Reshaping a nanobody against a bacterial tyrosine kinase

An asparagine at the end of a helix sits at the heart of this site, where the starting nanobody reaches it through backbone hydrogen bonds. It belongs to a non-specific protein-tyrosine kinase from Alkalibaculum bacchi. Every structure and outcome here is a computed prediction, untested by experiment.

Target sequence: MKKNTKKSRVNDALIAHTDPKAIVSEAFRNMRTNVHYSNVDKELKVIQVTSTQQGEGKSTITANYATTLAQSGKRVLIIDCDLRRPNIHKVFGMPNVNGLINVLMRESELDRSIKYTKVEGVFVLVAGPVPPNPSEMLESKRMDEIIGVASENFDIILLDSPPVLPVTDALIISKYTEGTIVVIALEETQKEALKKTIESLENVGANIIGTVVNKANIKKGHYGYGGYSYKYAYKE

Starting nanobody: QVQLQESGGGLVQAGGSLRLSCAASGNISSILIMGWYRQAPGKEREFVAAILRSGYPYYADSVKGRFTISRDNAKNTVYLQMNSLKPEDTAVYYCASGGRRYWGQGTQVTVSS

Co-folded model of the target and the binder:
Amino acid sequence: MKKNTKKSRVNDALIAHTDPKAIVSEAFRNMRTNVHYSNVDKELKVIQVTSTQQGEGKSTITANYATTLAQSGKRVLIIDCDLRRPNIHKVFGMPNVNGLINVLMRESELDRSIKYTKVEGVFVLVAGPVPPNPSEMLESKRMDEIIGVASENFDIILLDSPPVLPVTDALIISKYTEGTIVVIALEETQKEALKKTIESLENVGANIIGTVVNKANIKKGHYGYGGYSYKYAYKE
Amino acid sequence: QVQLQESGGGLVQAGGSLRLSCAASGNISSILIMGWYRQAPGKEREFVAAILRSGYPYYADSVKGRFTISRDNAKNTVYLQMNSLKPEDTAVYYCASGGRRYWGQGTQVTVSS
Repeated sequence: MKKNTKKSRVNDALIAHTDPKAIVSEAFRNMRTNVHYSNVDKELKVIQVTSTQQGEGKSTITANYATTLAQSGKRVLIIDCDLRRPNIHKVFGMPNVNGLINVLMRESELDRSIKYTKVEGVFVLVAGPVPPNPSEMLESKRMDEIIGVASENFDIILLDSPPVLPVTDALIISKYTEGTIVVIALEETQKEALKKTIESLENVGANIIGTVVNKANIKKGHYGYGGYSYKYAYKE
Repeated sequence: QVQLQESGGGLVQAGGSLRLSCAASGNISSILIMGWYRQAPGKEREFVAAILRSGYPYYADSVKGRFTISRDNAKNTVYLQMNSLKPEDTAVYYCASGGRRYWGQGTQVTVSS
């Protein structure tokens, strides 16, 4: 096991934790503020983070957003619902075992599968081994039960979903959520892809509360943080 | 439908110890996380410690190494062992469920110099 490598990736990816005063970390605090005001009368509890296509950096956005929520005193559970290309375990430097799929299959209990992280107030349920039938697993009555129990135990639940365009999983997951955030990558995401993504989510009644324009994934893939920014656009 | 009852607060000298208890009753089958918050006069309520039903604990940085949270699932009771107490630990201590939907009435802890 490459423990040192996992620890290094956790530190690099979680900028809101490792450098809370950085400009990028302020962008995540702005995201927290804007989502809070997206529904003035009701605090949203179950929020999906998704994207249009692969490679747009949604899991990094999810992890850093969770960190800023926890810094405001919230207890946050991240559930890795991307059962096809799970990534939350890599962001937090932990094994992808004993996760959501194992709880769905009744191979382990939810309370034994939830892991705390080095980030105070942030908990993770990793995806677990990739199943042969991800969409069917996500559509099950058992999934609804898991979200219900999680909601009784955490202030905020962030569902890290697969992209909308390649598969239907995020549309299925949206029925458990009170809000959906769509991540796109600056200068990579086609306007048509975003339009189709929004239409697909709206067709199933998802409450799209905003978009996040990400360019860190392009820059991080090559060398880190210079000039990097996140932008959150409130959707009315 | 869920009731939380704290006990064990009191007055103690700096460097001393106290053990708080929180007994849960009612419809508790979905409550996987129990924890402790505290509120000093004129300050916001702050997180202290929490424990999953599996026995997995976590702590605020200010209490790590001094406080230990544990639970007895047969008694539906959560304990907070507070050692090496400081005057800064003086507060009303509240037991809460993980989602903070259910709260106890609070128990006063006073640490004298």

Residues are numbered sequentially along each chain, without an antibody numbering scheme, which makes that asparagine Asn153. Of the nanobody's three binding loops, CDR1 meets Asn153 and its neighbors, CDR2 lies along target Asp111 to Tyr116, and CDR3 reaches target Arg75 and the stretch from Glu152 to Asp155. All mutations are in the binder. Each variant is built on and compared with the baseline, the best design so far.

1. Problem: What happens with arginine in place of Leu32, in CDR1? Solution: The variant ranks lower and is dropped. Leu32 nestles against target Leu110, Asp111, Val149 and Asn153, and its backbone hydrogen-bonds to Asn153. With arginine, the nanobody cannot be placed with confidence. A long, charged side chain probably suits this partly hydrophobic patch poorly.

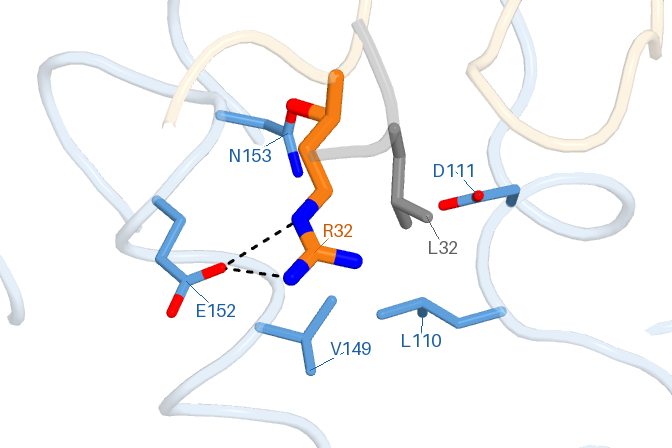
Arginine (orange) in place of binder Leu32 (gray), with target Leu110, Asp111, Val149, Glu152 and Asn153 in blue. Here and below, any dashes link polar atoms that lie close in one sampled model; the text counts only contacts that most of the models share.

2. Problem: How does arginine in place of Tyr102, in CDR3, fare? Solution: It ranks lower, so the tyrosine stays. Tyr102 has no consistent contact with the target, yet the predicted complex becomes uncertain once it is replaced. The contacts do not explain this result.

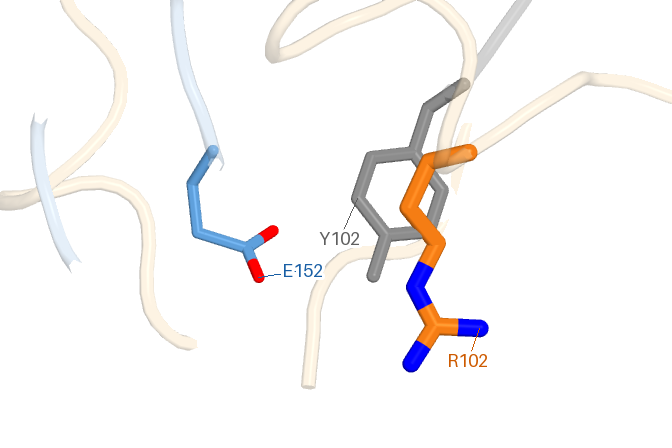
Arginine in place of binder Tyr102, shown with target Glu152.

3. Problem: What does histidine in place of Tyr59, in CDR2, do? Solution: The ranking hardly moves, and the baseline stands. Tyr59 only grazes target Glu120, and histidine finds no lasting partner. Elsewhere, binder Tyr58 shifts from target Phe123 to Glu120, while binder Ser54 and Gly98 lose hydrogen bonds to target Asp111 and Arg75, respectively. Position 59 seems peripheral.

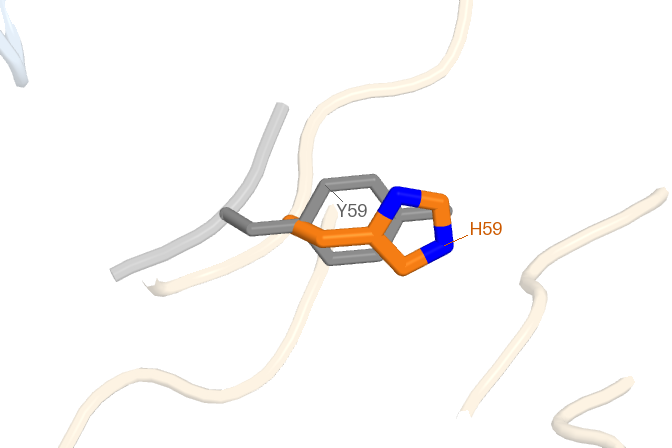
Histidine in place of binder Tyr59, with no target residue near enough to draw.

4. Problem: What comes of proline in place of Gly99, in CDR3? Solution: This variant ranks lower and is set aside. Gly99 makes a backbone-to-backbone hydrogen bond with target Asn153, and with proline no reliable arrangement emerges. Proline restricts the backbone and has no amide hydrogen, either of which could upset that pairing.

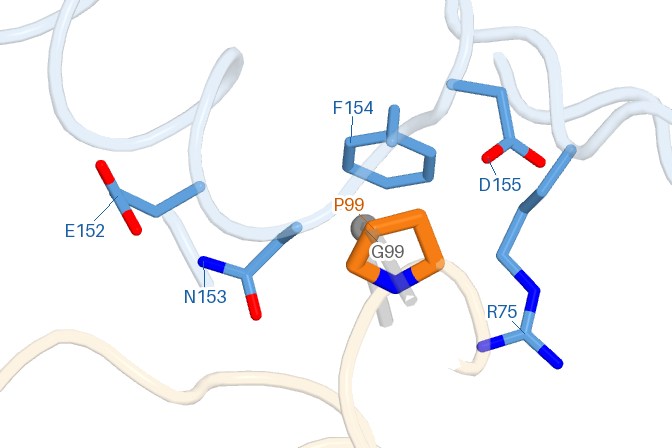
Proline in place of binder Gly99, near target Arg75 and Glu152 through Asp155.

5. Problem: Where does serine in place of Ile31, in CDR1, leave the design? Solution: Lower in the ranking, so isoleucine remains. Ile31 merely brushes target Glu152 and Asn153, but the serine variant has no convincing placement. Such light contacts hardly account for that, although the larger hydrophobic side chain may help shape the loop.

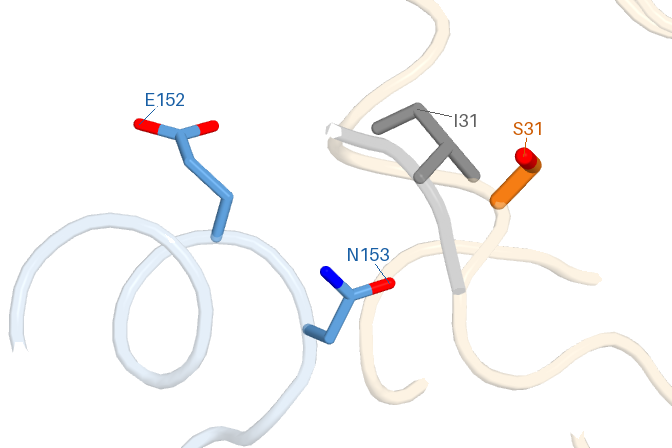
Serine in place of binder Ile31, beside target Glu152 and Asn153.

6. Problem: What is the effect of glycine in place of Pro57, in CDR2? Solution: The variant ranks about level with the baseline and is not kept. Proline's faint touch on target Tyr116 disappears, as does the hydrogen bond from binder Ser54 to the backbone of target Asp111. The rigid ring appears dispensable in this setting.

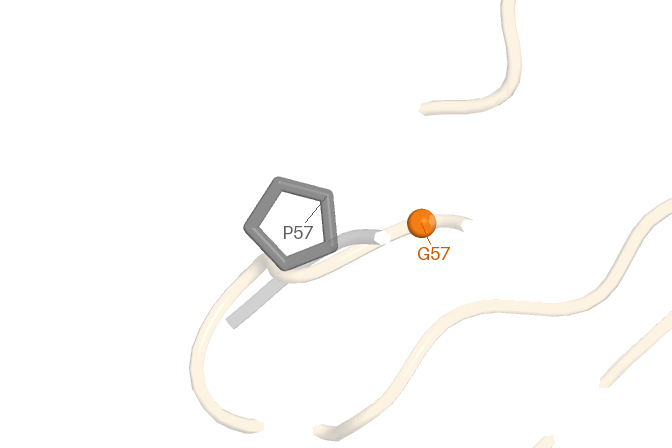
Glycine in place of binder Pro57, with no target residue within drawing range.

7. Problem: How does CDR2 respond to serine in place of Tyr56 together with lysine in place of Tyr58? Solution: The rank is essentially unchanged, and neither mutation is carried forward. Tyr56 rested against target Tyr116, whereas Ser56 hydrogen-bonds to it through the backbone. Lys58 gives up tyrosine's contact with target Phe123, lying against Tyr116 and bonding to the backbone of Thr117. Elsewhere, binder Ile33 picks up target Phe123 and binder Leu52 moves from target Ile114 to Tyr116, while hydrogen bonds to target Asp111 and Arg75 are lost. Gains and losses plausibly cancel.

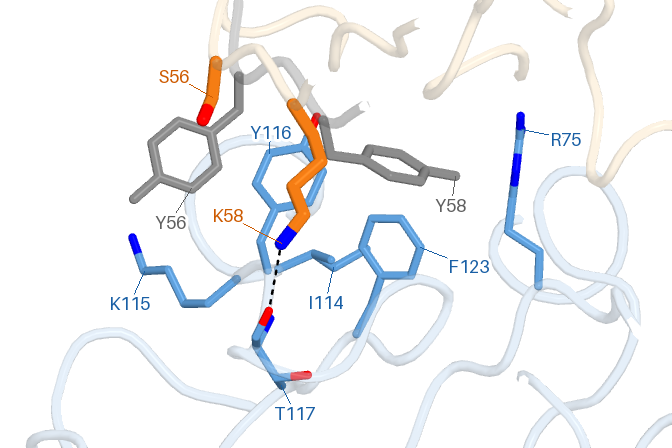
Serine in place of binder Tyr56 and lysine in place of Tyr58, with target residues including Ile114, Tyr116, Thr117 and Phe123.

8. Problem: What follows from arginine in place of Ser30, in CDR1, plus aspartate in place of Tyr58, in CDR2? Solution: The pair ranks higher and becomes the baseline. Arg30 keeps serine's backbone hydrogen bond to target Asn153, and its longer side chain lies along Val149 and Glu152, forming a salt bridge with the glutamate. Asp58 only skims target Phe123 and its neighbors, where tyrosine had packed, and binder Gly98 loses its hydrogen bond to target Arg75. The salt bridge is an appealing explanation, but neither mutation is tested alone.

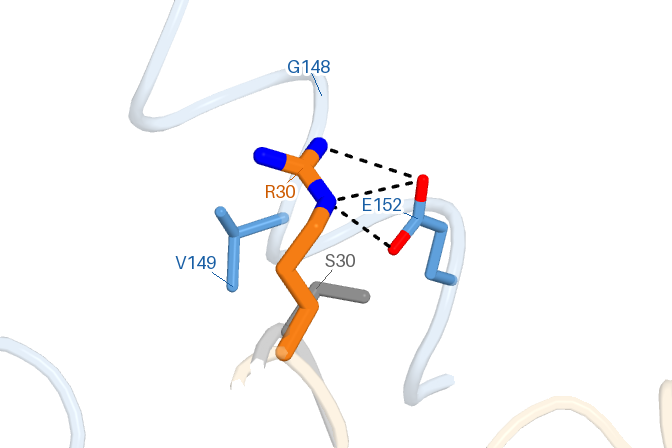
Arginine in place of binder Ser30, alongside target Gly148, Val149 and Glu152.

9. Problem: What about arginine in place of Gly99, in CDR3? Solution: It ranks much the same, and glycine stays. The backbone hydrogen bond switches from target Asn153 to Glu152, and arginine lies against both, as well as Lys45 and Phe154. Binder Ile33 and Gly98 also gain contacts with target Arg75. There is evidently room for a side chain, but the positive charge close to target Lys45 may offset the added packing.

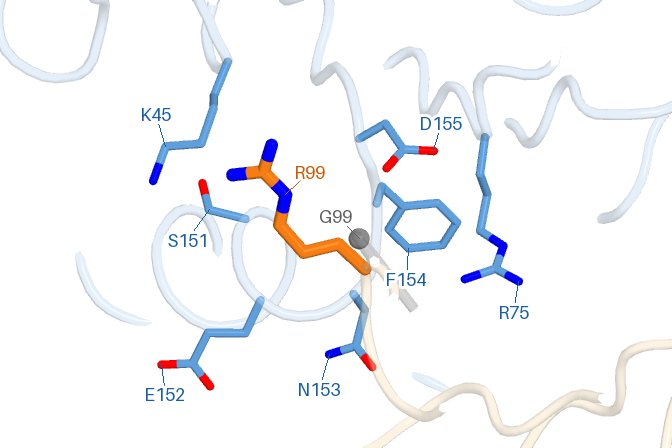
Arginine in place of binder Gly99, among target Lys45, Arg75 and Ser151 through Asp155.

10. Problem: Does leucine in place of Ile33, in CDR1, change the ranking? Solution: Yes, the variant ranks higher, and leucine is carried forward. Isoleucine packed against target Asn153 and Phe154. Leucine meets the rings of both Phe123 and Phe154 while preserving the backbone hydrogen bond to Asn153, and binder Phe47 gains contact with target Arg75. Moving the side chain's branch one carbon outward seems to fit this aromatic patch better.

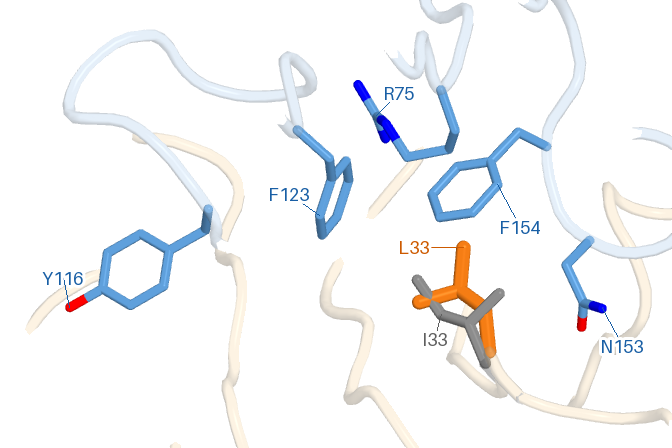
Leucine in place of binder Ile33, with target Arg75, Tyr116, Phe123, Asn153 and Phe154.

11. Problem: How does threonine in place of Arg100, in CDR3, compare? Solution: It ranks far higher and joins the baseline. Arginine formed a salt bridge with target Asp155 but sat near the like charge of target Lys74. Threonine still packs against Asp155 and hydrogen-bonds to it through both backbone and side chain. A close approach between the negative charges of binder Asp61 and target Glu120 also disappears. The small, neutral hydroxyl likely satisfies the aspartate without being repelled by the lysine.

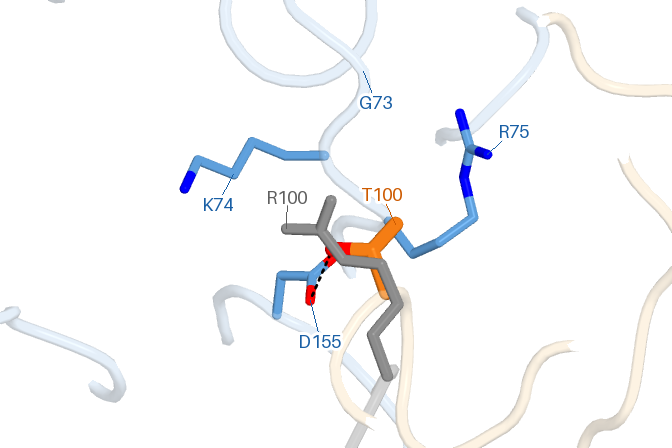
Threonine in place of binder Arg100, next to target Gly73, Lys74, Arg75 and Asp155.

12. Problem: What does threonine in place of Pro57, in CDR2, bring? Solution: A lower rank, leaving the baseline as it is. Both residues only just reach target Tyr116, so the visible changes lie nearby. Binder Leu52, Tyr56 and Asp58 gain contacts with target Phe123, Lys115 and Gly121, respectively. However, backbone hydrogen bonds are lost between binder Leu52 and target Tyr116, and between binder Ser54 and target Asp111. The loop may be settling into a less favorable position.

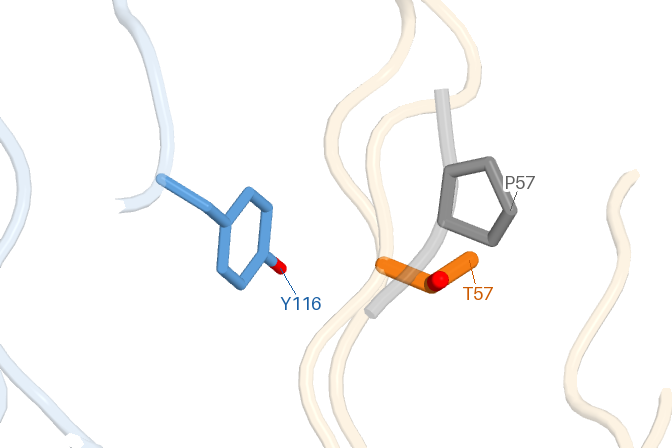
Threonine in place of binder Pro57, shown with target Tyr116.

13. Problem: What happens when serine in place of Tyr56 accompanies threonine in place of Pro57? Solution: The combination ranks higher, and both CDR2 mutations are kept. Ser56 retains the backbone hydrogen bond to target Tyr116 without tyrosine's packing, and Thr57 still makes only glancing contact. This time, the backbone bonds of binder Leu52 and Ser54 survive. Serine is the only difference from the previous variant, so it helps when threonine is next door, perhaps by easing crowding. It brought no net gain alongside Lys58, which suggests that context matters.

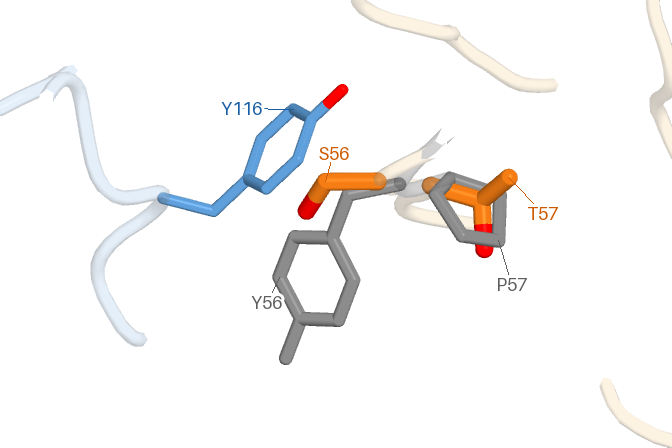
Serine in place of binder Tyr56 and threonine in place of Pro57, beside target Tyr116.

14. Problem: How does the design take aspartate in place of Leu32, in CDR1? Solution: The variant ranks far lower and is discarded. Leucine's fit against target Leu110, Asp111, Val149 and Asn153 gives way to an uncertain complex. Aspartate would bring a negative charge to hydrophobic side chains and close to Asp111. Since arginine also ranked lower here, the position probably calls for a nonpolar residue.

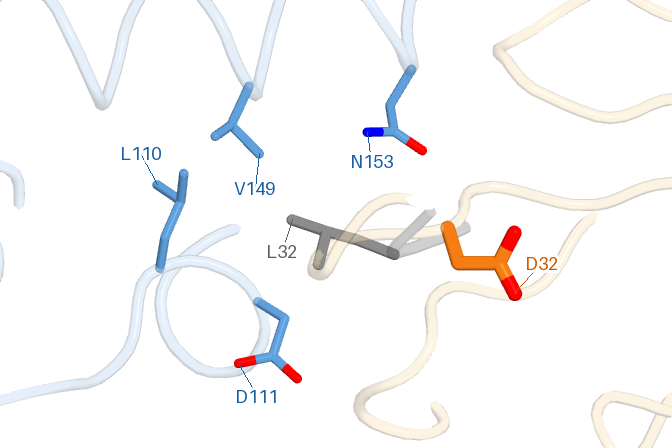
Aspartate in place of binder Leu32, with target Leu110, Asp111, Val149 and Asn153.

15. Problem: What results from serine in place of Gly98 with tyrosine in place of Gly99, in CDR3? Solution: Together they rank far lower, so both glycines remain. Gly98 lightly touches target Glu152 through Asp155, and Gly99 pairs with the backbone of Asn153. The mutated nanobody has no dependable predicted position. Crowding or lost flexibility could be responsible, but position 99 tolerated arginine, and the effects of these two mutations cannot be separated.

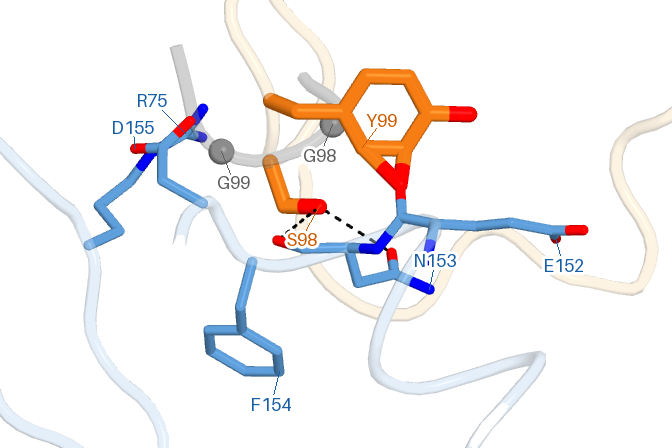
Serine in place of binder Gly98 and tyrosine in place of Gly99, near target Arg75 and Glu152 through Asp155.

The best design overall is variant 13, which carries Arg30, Leu33, Ser56, Thr57, Asp58 and Thr100. It ranks far higher than the starting nanobody, and its interface is predicted with confidence.

Final nanobody: QVQLQESGGGLVQAGGSLRLSCAASGNISRILLMGWYRQAPGKEREFVAAILRSGSTDYADSVKGRFTISRDNAKNTVYLQMNSLKPEDTAVYYCASGGTRYWGQGTQVTVSS

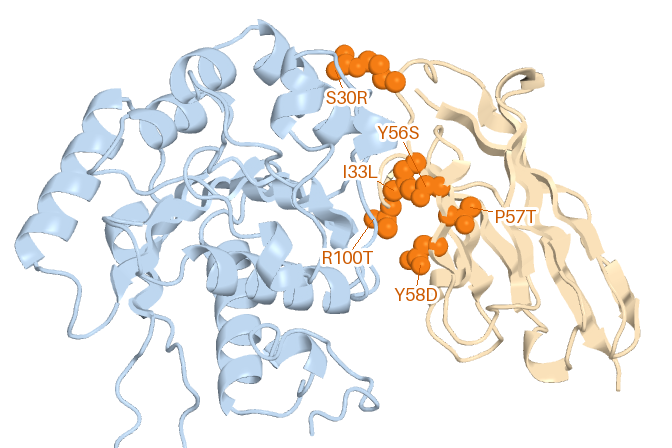
The whole final complex, with the target in pale blue, the binder in pale orange and side chains that differ from the start as orange spheres.

What does this target want from a binder? The predictions favor backbone hydrogen bonds to target Asn153 from binder positions 30, 32, 33 and 99, with hydrophobic packing around them. That means leucine at 32 against target Leu110 and Val149, and leucine at 33 against target Phe123 and Phe154. Arginine at 30 complements target Glu152, though it shares its credit with binder Asp58.

At position 100, they favor a small, neutral hydrogen-bonding side chain facing target Asp155. In CDR2, they favor preserving the backbone bonds from positions 52 and 56 to target Tyr116 and from 54 to target Asp111, with binder Ser56 and Thr57 introduced together.

They disfavor either charge at 32, proline at 99, serine at 98 combined with tyrosine at 99, and threonine at 57 while Tyr56 remains. They also favor keeping binder Ile31 and Tyr102 over the polar replacements tried, even though those residues have little or no contact with the target.